User: My target is the archaeal 50S ribosomal protein L6: MPIATKMKKEKPKGIRSEVVIPEGITASFQDGVMTVKGKKGEVKKLLSHPLATLSIADGKVIISSDKTGRKNKAIAGTYKALIKNMFRGVTDGYEYKMKAVAAHFPMNIALQNNMVVIKNFLGEKKPRTCSVPKGVEVKIDANDITVTGIERDVVGQTAALIEQTCRITNRDRRIFQDGIFITQKPGRETR

My starting design is a 64-residue minibinder: GDDDDDEDEAELNRIIRDHLAKMFKLYEAAGEMTPDQRENLRILLAMVDEESEELRYYRRVLGV

Predicted complex (target, then binder):
Amino acid sequence: MPIATKMKKEKPKGIRSEVVIPEGITASFQDGVMTVKGKKGEVKKLLSHPLATLSIADGKVIISSDKTGRKNKAIAGTYKALIKNMFRGVTDGYEYKMKAVAAHFPMNIALQNNMVVIKNFLGEKKPRTCSVPKGVEVKIDANDITVTGIERDVVGQTAALIEQTCRITNRDRRIFQDGIFITQKPGRETR
Amino acid sequence: GDDDDDEDEAELNRIIRDHLAKMFKLYEAAGEMTPDQRENLRILLAMVDEESEELRYYRRVLGV
Repeated sequence: MPIATKMKKEKPKGIRSEVVIPEGITASFQDGVMTVKGKKGEVKKLLSHPLATLSIADGKVIISSDKTGRKNKAIAGTYKALIKNMFRGVTDGYEYKMKAVAAHFPMNIALQNNMVVIKNFLGEKKPRTCSVPKGVEVKIDANDITVTGIERDVVGQTAALIEQTCRITNRDRRIFQDGIFITQKPGRETR
Repeated sequence: GDDDDDEDEAELNRIIRDHLAKMFKLYEAAGEMTPDQRENLRILLAMVDEESEELRYYRRVLGV
């Protein structure tokens, strides 16, 4: 009895990466938008890339790419990290701690109308302000500022904006230490 | 192999570039880009290995 001719196996094409959806989290993906809901709330993120296909099955987020090139691996890794960040955000949240430092002019820092208002920075008469985006909470206790929220990027950008609002850009030729500085960032995911 | 990877990378770069151009035009026509749309375009742009007037324009608009 002749044995059927072995067919040459084509080179495997593609990448498949999986992220297990933790208990207590609901995730869906439609029209390029990943929606993740957990105990701290709900986040949505546009995850649309021509080299990546996302789907949800069997309690997992599945990230697929048609080829195994460097770019295919890169987008798969980027999306895996972004999805894990979304899971952590809706479960634990993100927190930045900041400290106000002033040498000569004590700052007055307050939250007004969803804006951080910084008075008397370097003795300036006009207050410095920055807006707090939705989904971000800023807690101010004298010189201690805490920025929290469920979206890693938005919380980090808000902390950076507060720090940038007190940047010294005037004609003063001396170096000043005054400002509001990030002193603690969220811990990194081990994986 | 290695040489095959070079051809694949050029094709992938073209695919990303073409998609970036299409999405950029689509989002601009719809009005002001949302932060989410801008971030998605930045991810696309970060993966293109080429220089051109068009890509330099995208980088300026997206702040990269």

How does it sit?

Model: The structures and binding changes described here are all computed, not measured. On binder helix 1, Leu12, Ile15, Ile16 and His19 cover the target's His49–Pro50–Leu51 loop. On helix 2, Asn40 hydrogen-bonds to the backbone of target Ser48, and Met47 lies against target His49, Lys71 and Ile75. Binder Glu9 and Asp49 form salt bridges with target Lys71.

User: Does E11P+I15E bind more poorly, as my colleague thinks?

Model: Yes, far more poorly in the prediction. Binder Ile15 rests on target Pro50, while Glu11 has no stable partner. The variant has no reliable placement, perhaps because proline disrupts helix 1 or glutamate brings charge to a nonpolar contact.

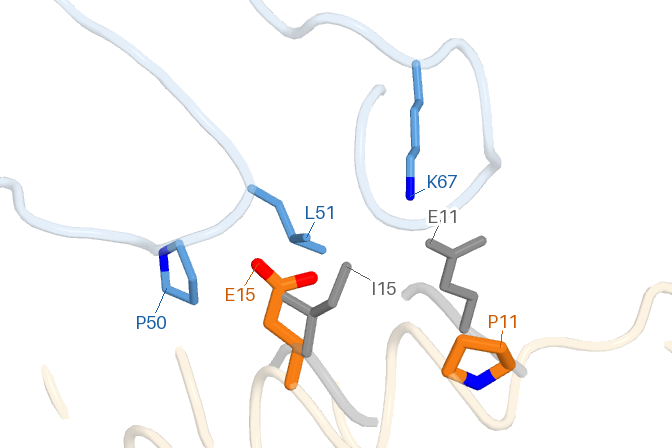
I15E and E11P near target Pro50, Leu51 and Lys67, with old side chains gray, new ones orange and target residues blue. In every panel, a dashed line is a polar contact in that particular model; only those that persist from model to model count as bonds in the text.

User: Does E9D+E11H leave affinity intact?

Model: Yes, predicted affinity is about the same. Binder Asp9 forms a salt bridge with target Arg70 instead of Lys71, and His11 grazes target Lys67. One charge pair may replace the other. The start remains the working design.

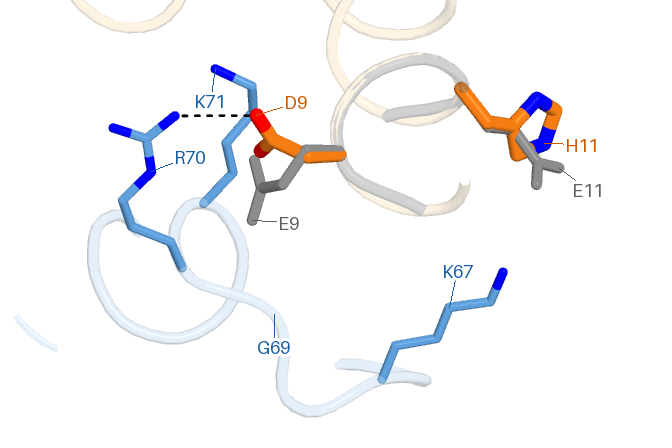
E9D and E11H with target Lys67, Arg70 and Lys71.

User: After D8R+P35Y, does binding go down?

Model: No, predicted binding goes up, and both mutations enter the working design. Binder position 8 loses its salt bridge to target Lys67, but Tyr35 reaches target Val154 and Gln157, where proline has no lasting contact. The added packing plausibly helps, though neither mutation is isolated.

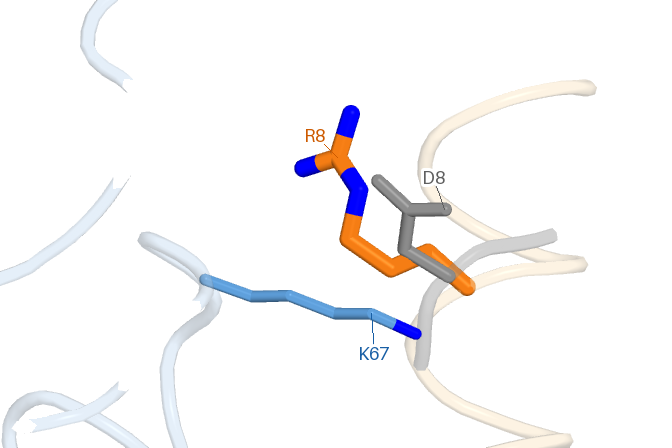
D8R beside target Lys67.

User: Evaluate I16W+H19Q: better, worse or equivalent?

Model: Far worse, as modelled. Binder Ile16 nestles among target His49, Leu51 and Lys71, and His19 leans on target Pro50. The variant finds no convincing pose; tryptophan may be too bulky there.

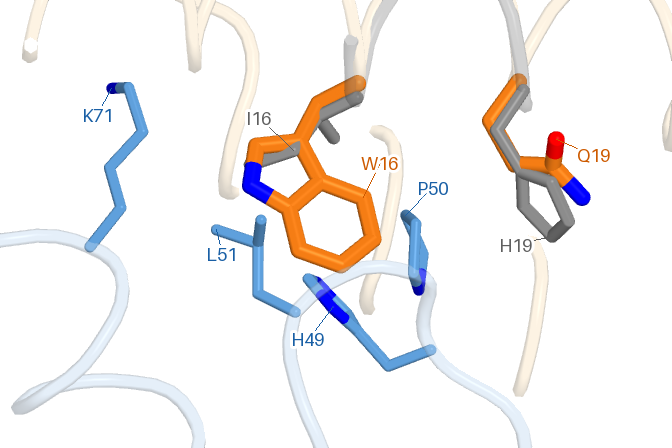
I16W and H19Q overlaid on the earlier pose, with target His49, Pro50, Leu51 and Lys71.

User: Where does I15L+I16F stand against the working design?

Model: Far behind in predicted binding. Both isoleucines pack against the target loop around Pro50, and their replacements yield no trustworthy complex. An aromatic ring at binder position 16 is again a suspect, though Leu15 could contribute.

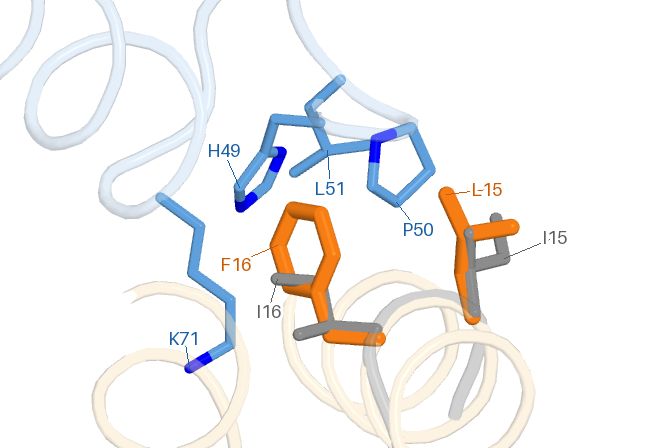
I16F and I15L overlaid on the earlier pose, with target His49, Pro50, Leu51 and Lys71.

User: Does E9M+L12V improve binding?

Model: No, computed binding declines sharply. Binder Glu9, now paired with target Arg70, becomes a methionine that only brushes target Lys71. Val12 keeps leucine's partners, target Leu51 and Lys71, and binder Asn13 gains a hydrogen bond to that lysine. Lost charge or looser packing may outweigh this gain.

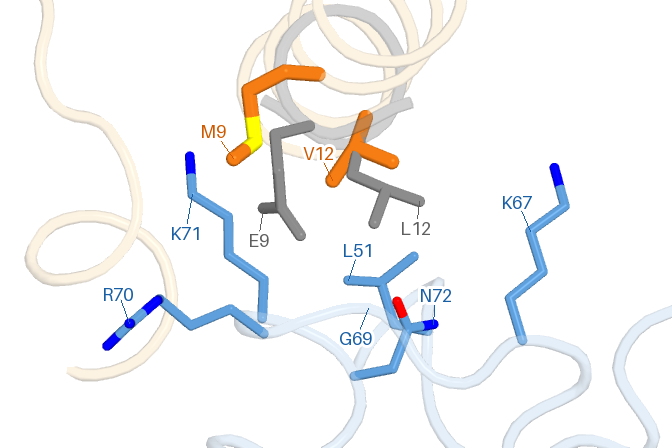
L12V and E9M with target Leu51, Arg70 and Lys71.

User: My colleague expects I16V+Y35W to bind more poorly. Is that so?

Model: No, it is predicted to bind more strongly and becomes the working design. Binder Val16 keeps only target Leu51 of isoleucine's partners, and Trp35 merely skims target Asp153 and Gln157. These sparser contacts do not explain the gain.

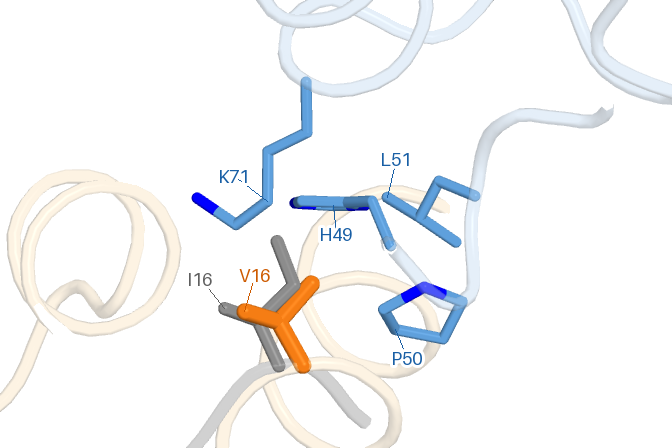
I16V with target His49, Pro50, Leu51 and Lys71.

User: Is affinity preserved with D36I+D49E?

Model: No, predicted affinity drops steeply. Binder Asp36 lightly touches the target's Lys44–Leu46 strand, and Asp49, in a binder loop, pairs with target Lys71. The variant cannot be placed reliably. A branched, nonpolar residue may suit those strand lysines poorly.

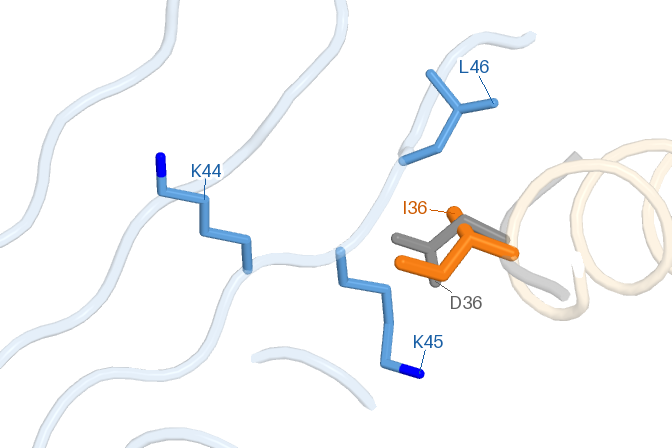
D36I overlaid on the earlier pose, with target Lys44, Lys45 and Leu46.

User: Does binding fall after L12Y+N13Q?

Model: Yes, predicted binding falls a long way. Binder Leu12 packs against target Leu51 and Lys71, with Asn13 also against that lysine. No dependable pose emerges for the variant; tyrosine's size or hydroxyl may fit badly.

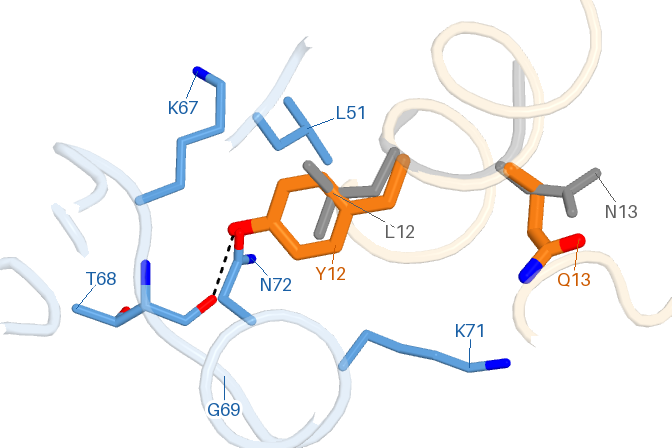
L12Y and N13Q with target Leu51, Lys71 and Asn72.

User: Is D36N+D49E better, worse or equivalent?

Model: About equivalent in the prediction, so it is not kept. Binder Asn36 settles against target Lys45, and Glu49 pairs with target Arg70 as well as Lys71. Since Glu49 is tolerated here, Ile36 is the likelier cause of the D36I+D49E loss.

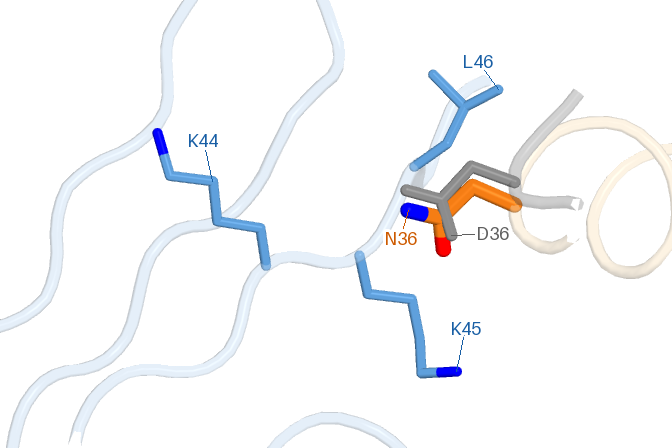
D36N with target Lys44, Lys45 and Leu46.

User: How does L12F+D36Q compare with the working design?

Model: It is predicted to fall behind. Binder Phe12 adds contacts with target His49, Asn72 and Ile75, and Gln36 hydrogen-bonds to the backbone of target Lys44. Despite further gains elsewhere, binder Asn13 and Met47 lose their packing against target Lys71, and Val16 leaves target Leu51. The ring may displace its neighbours.

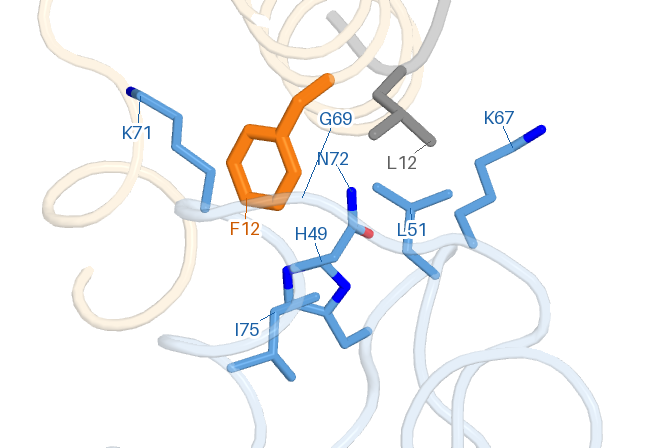
L12F with target His49, Leu51, Lys71, Asn72 and Ile75.

User: Is binding improved by L12K?

Model: No, modelled binding declines greatly, and no credible pose remains. Lysine replaces a hydrophobic contact with a positive charge beside target Lys71, which probably both spoils packing and adds repulsion.

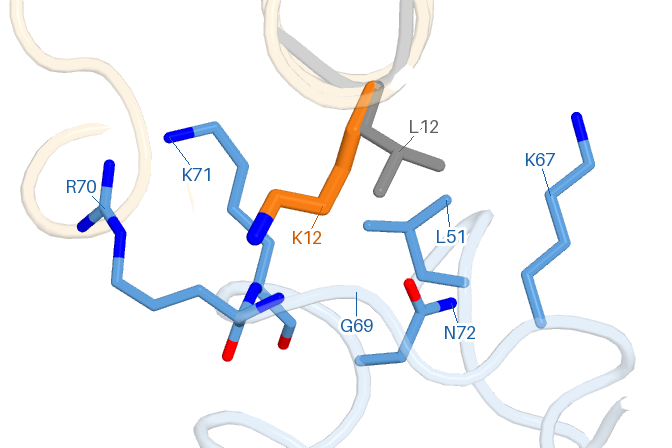
L12K overlaid on the earlier pose, with target Leu51, Lys67, Arg70 and Lys71.

User: Is H19Y a poorer binder, as my colleague suspects?

Model: No, predicted binding is stronger, and the mutation joins the working design. Binder Tyr19 keeps histidine's contact with target Pro50 and adds a hydrogen bond to target Ser48, probably through its longer reach. That apparently outweighs binder Leu44 losing touch with the same proline.

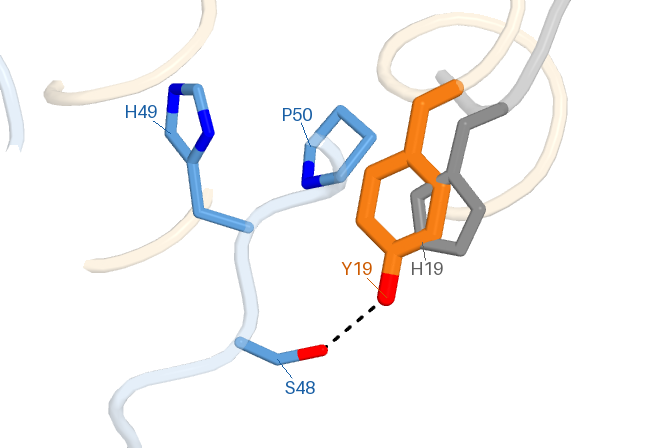
H19Y with target Ser48, His49 and Pro50.

User: Does N40Y+L44I leave affinity intact?

Model: No, computed affinity drops heavily. Binder Tyr40 retains asparagine's contacts with target Leu46 and Ser48, but Ile44 only grazes target His49. Binder Tyr19 also loses its hydrogen bond, and Tyr27 its packing against target Leu46, suggesting a wider disturbance.

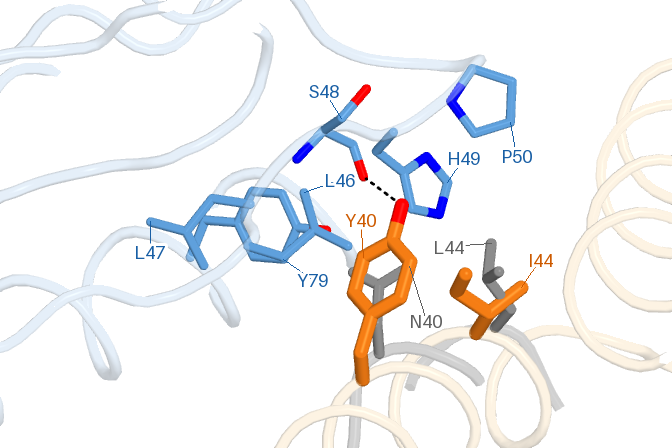
N40Y and L44I with target Leu46, Ser48 and His49.

User: After W35Y, does binding go down?

Model: No, predicted binding stays roughly level, and Trp35 remains. Tryptophan now lies against target Asp153 and Val154, tyrosine against Val154 alone. Either ring seems adequate, which hints that Val16 drives the I16V+Y35W gain.

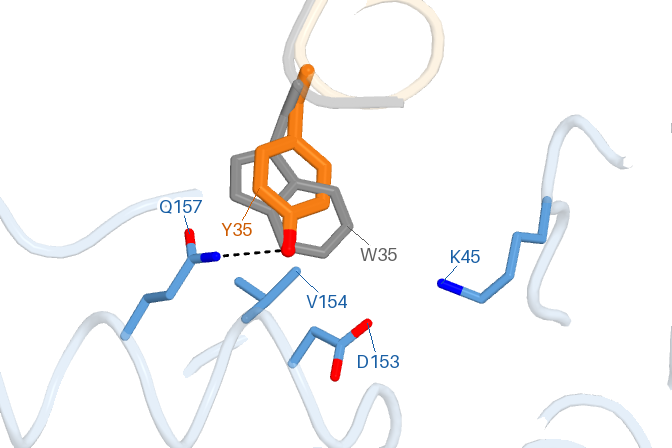
W35Y with target Asp153, Val154 and Gln157.

User: Evaluate N40Y alone: better, worse or equivalent?

Model: Far worse by prediction, this time without a reliable pose. Binder Asn40 fits against target Leu46 and bonds to the backbone of target Ser48, a close approach that probably leaves little room for a ring. This mutation could account for the N40Y+L44I loss by itself.

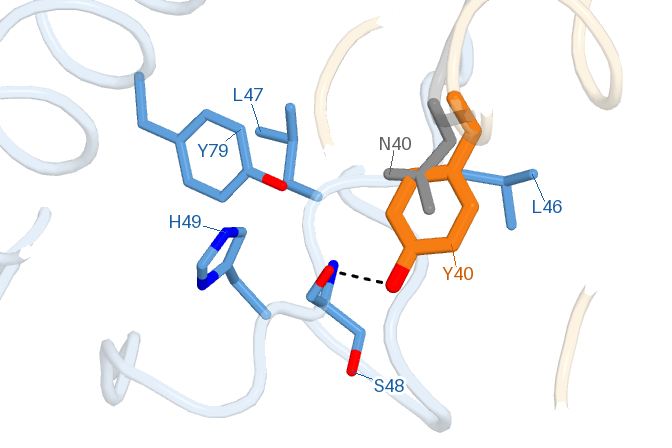
N40Y with target Leu46, Ser48 and Tyr79.

User: Where does V16L+M47H stand?

Model: Far behind in modelled binding. Binder Leu16 touches more of the target loop than valine does, while His47 keeps the backbone hydrogen bond but loses methionine's packing against target His49 and Lys71. Flexible methionine may fit better, or leucine may crowd the loop; the two effects are not separated.

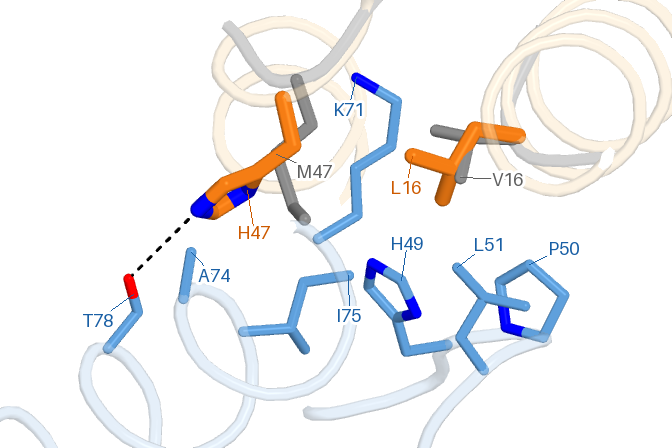
M47H and V16L with target His49, Leu51, Lys71 and Ile75.

User: Which design is best overall?

Model: The one carrying D8R+I16V+H19Y+P35W, predicted to bind far better than the start, with a confidently modelled interface: GDDDDDEREAELNRIVRDYLAKMFKLYEAAGEMTWDQRENLRILLAMVDEESEELRYYRRVLGV

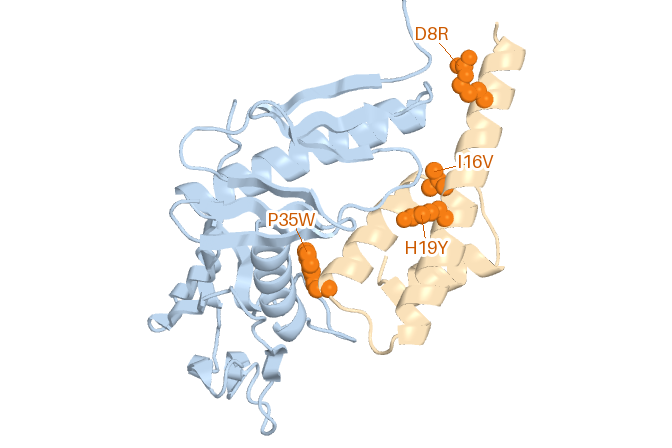
The final complex, with the target pale blue, the binder pale orange and side chains that differ from the start as orange spheres.

User: What does this target want from a binder?

Model: The predictions favor modest hydrophobic side chains against target Pro50 and Leu51, supplied by binder Leu12, Ile15 and Val16. Target Ser48 takes hydrogen bonds from binder Tyr19 and the compact Asn40. Either tyrosine or tryptophan at binder position 35 suits target Val154. The best design also keeps Met47 against target His49 and Ile75, and acids at binder positions 9 and 49 near target Arg70 and Lys71.

The predictions most clearly disfavor lysine at binder position 12 and tyrosine at 40. Paired mutations also argue, less directly, against rings at 12 or 16 and isoleucine at 36. Extra contacts alone do not ensure stronger predicted binding.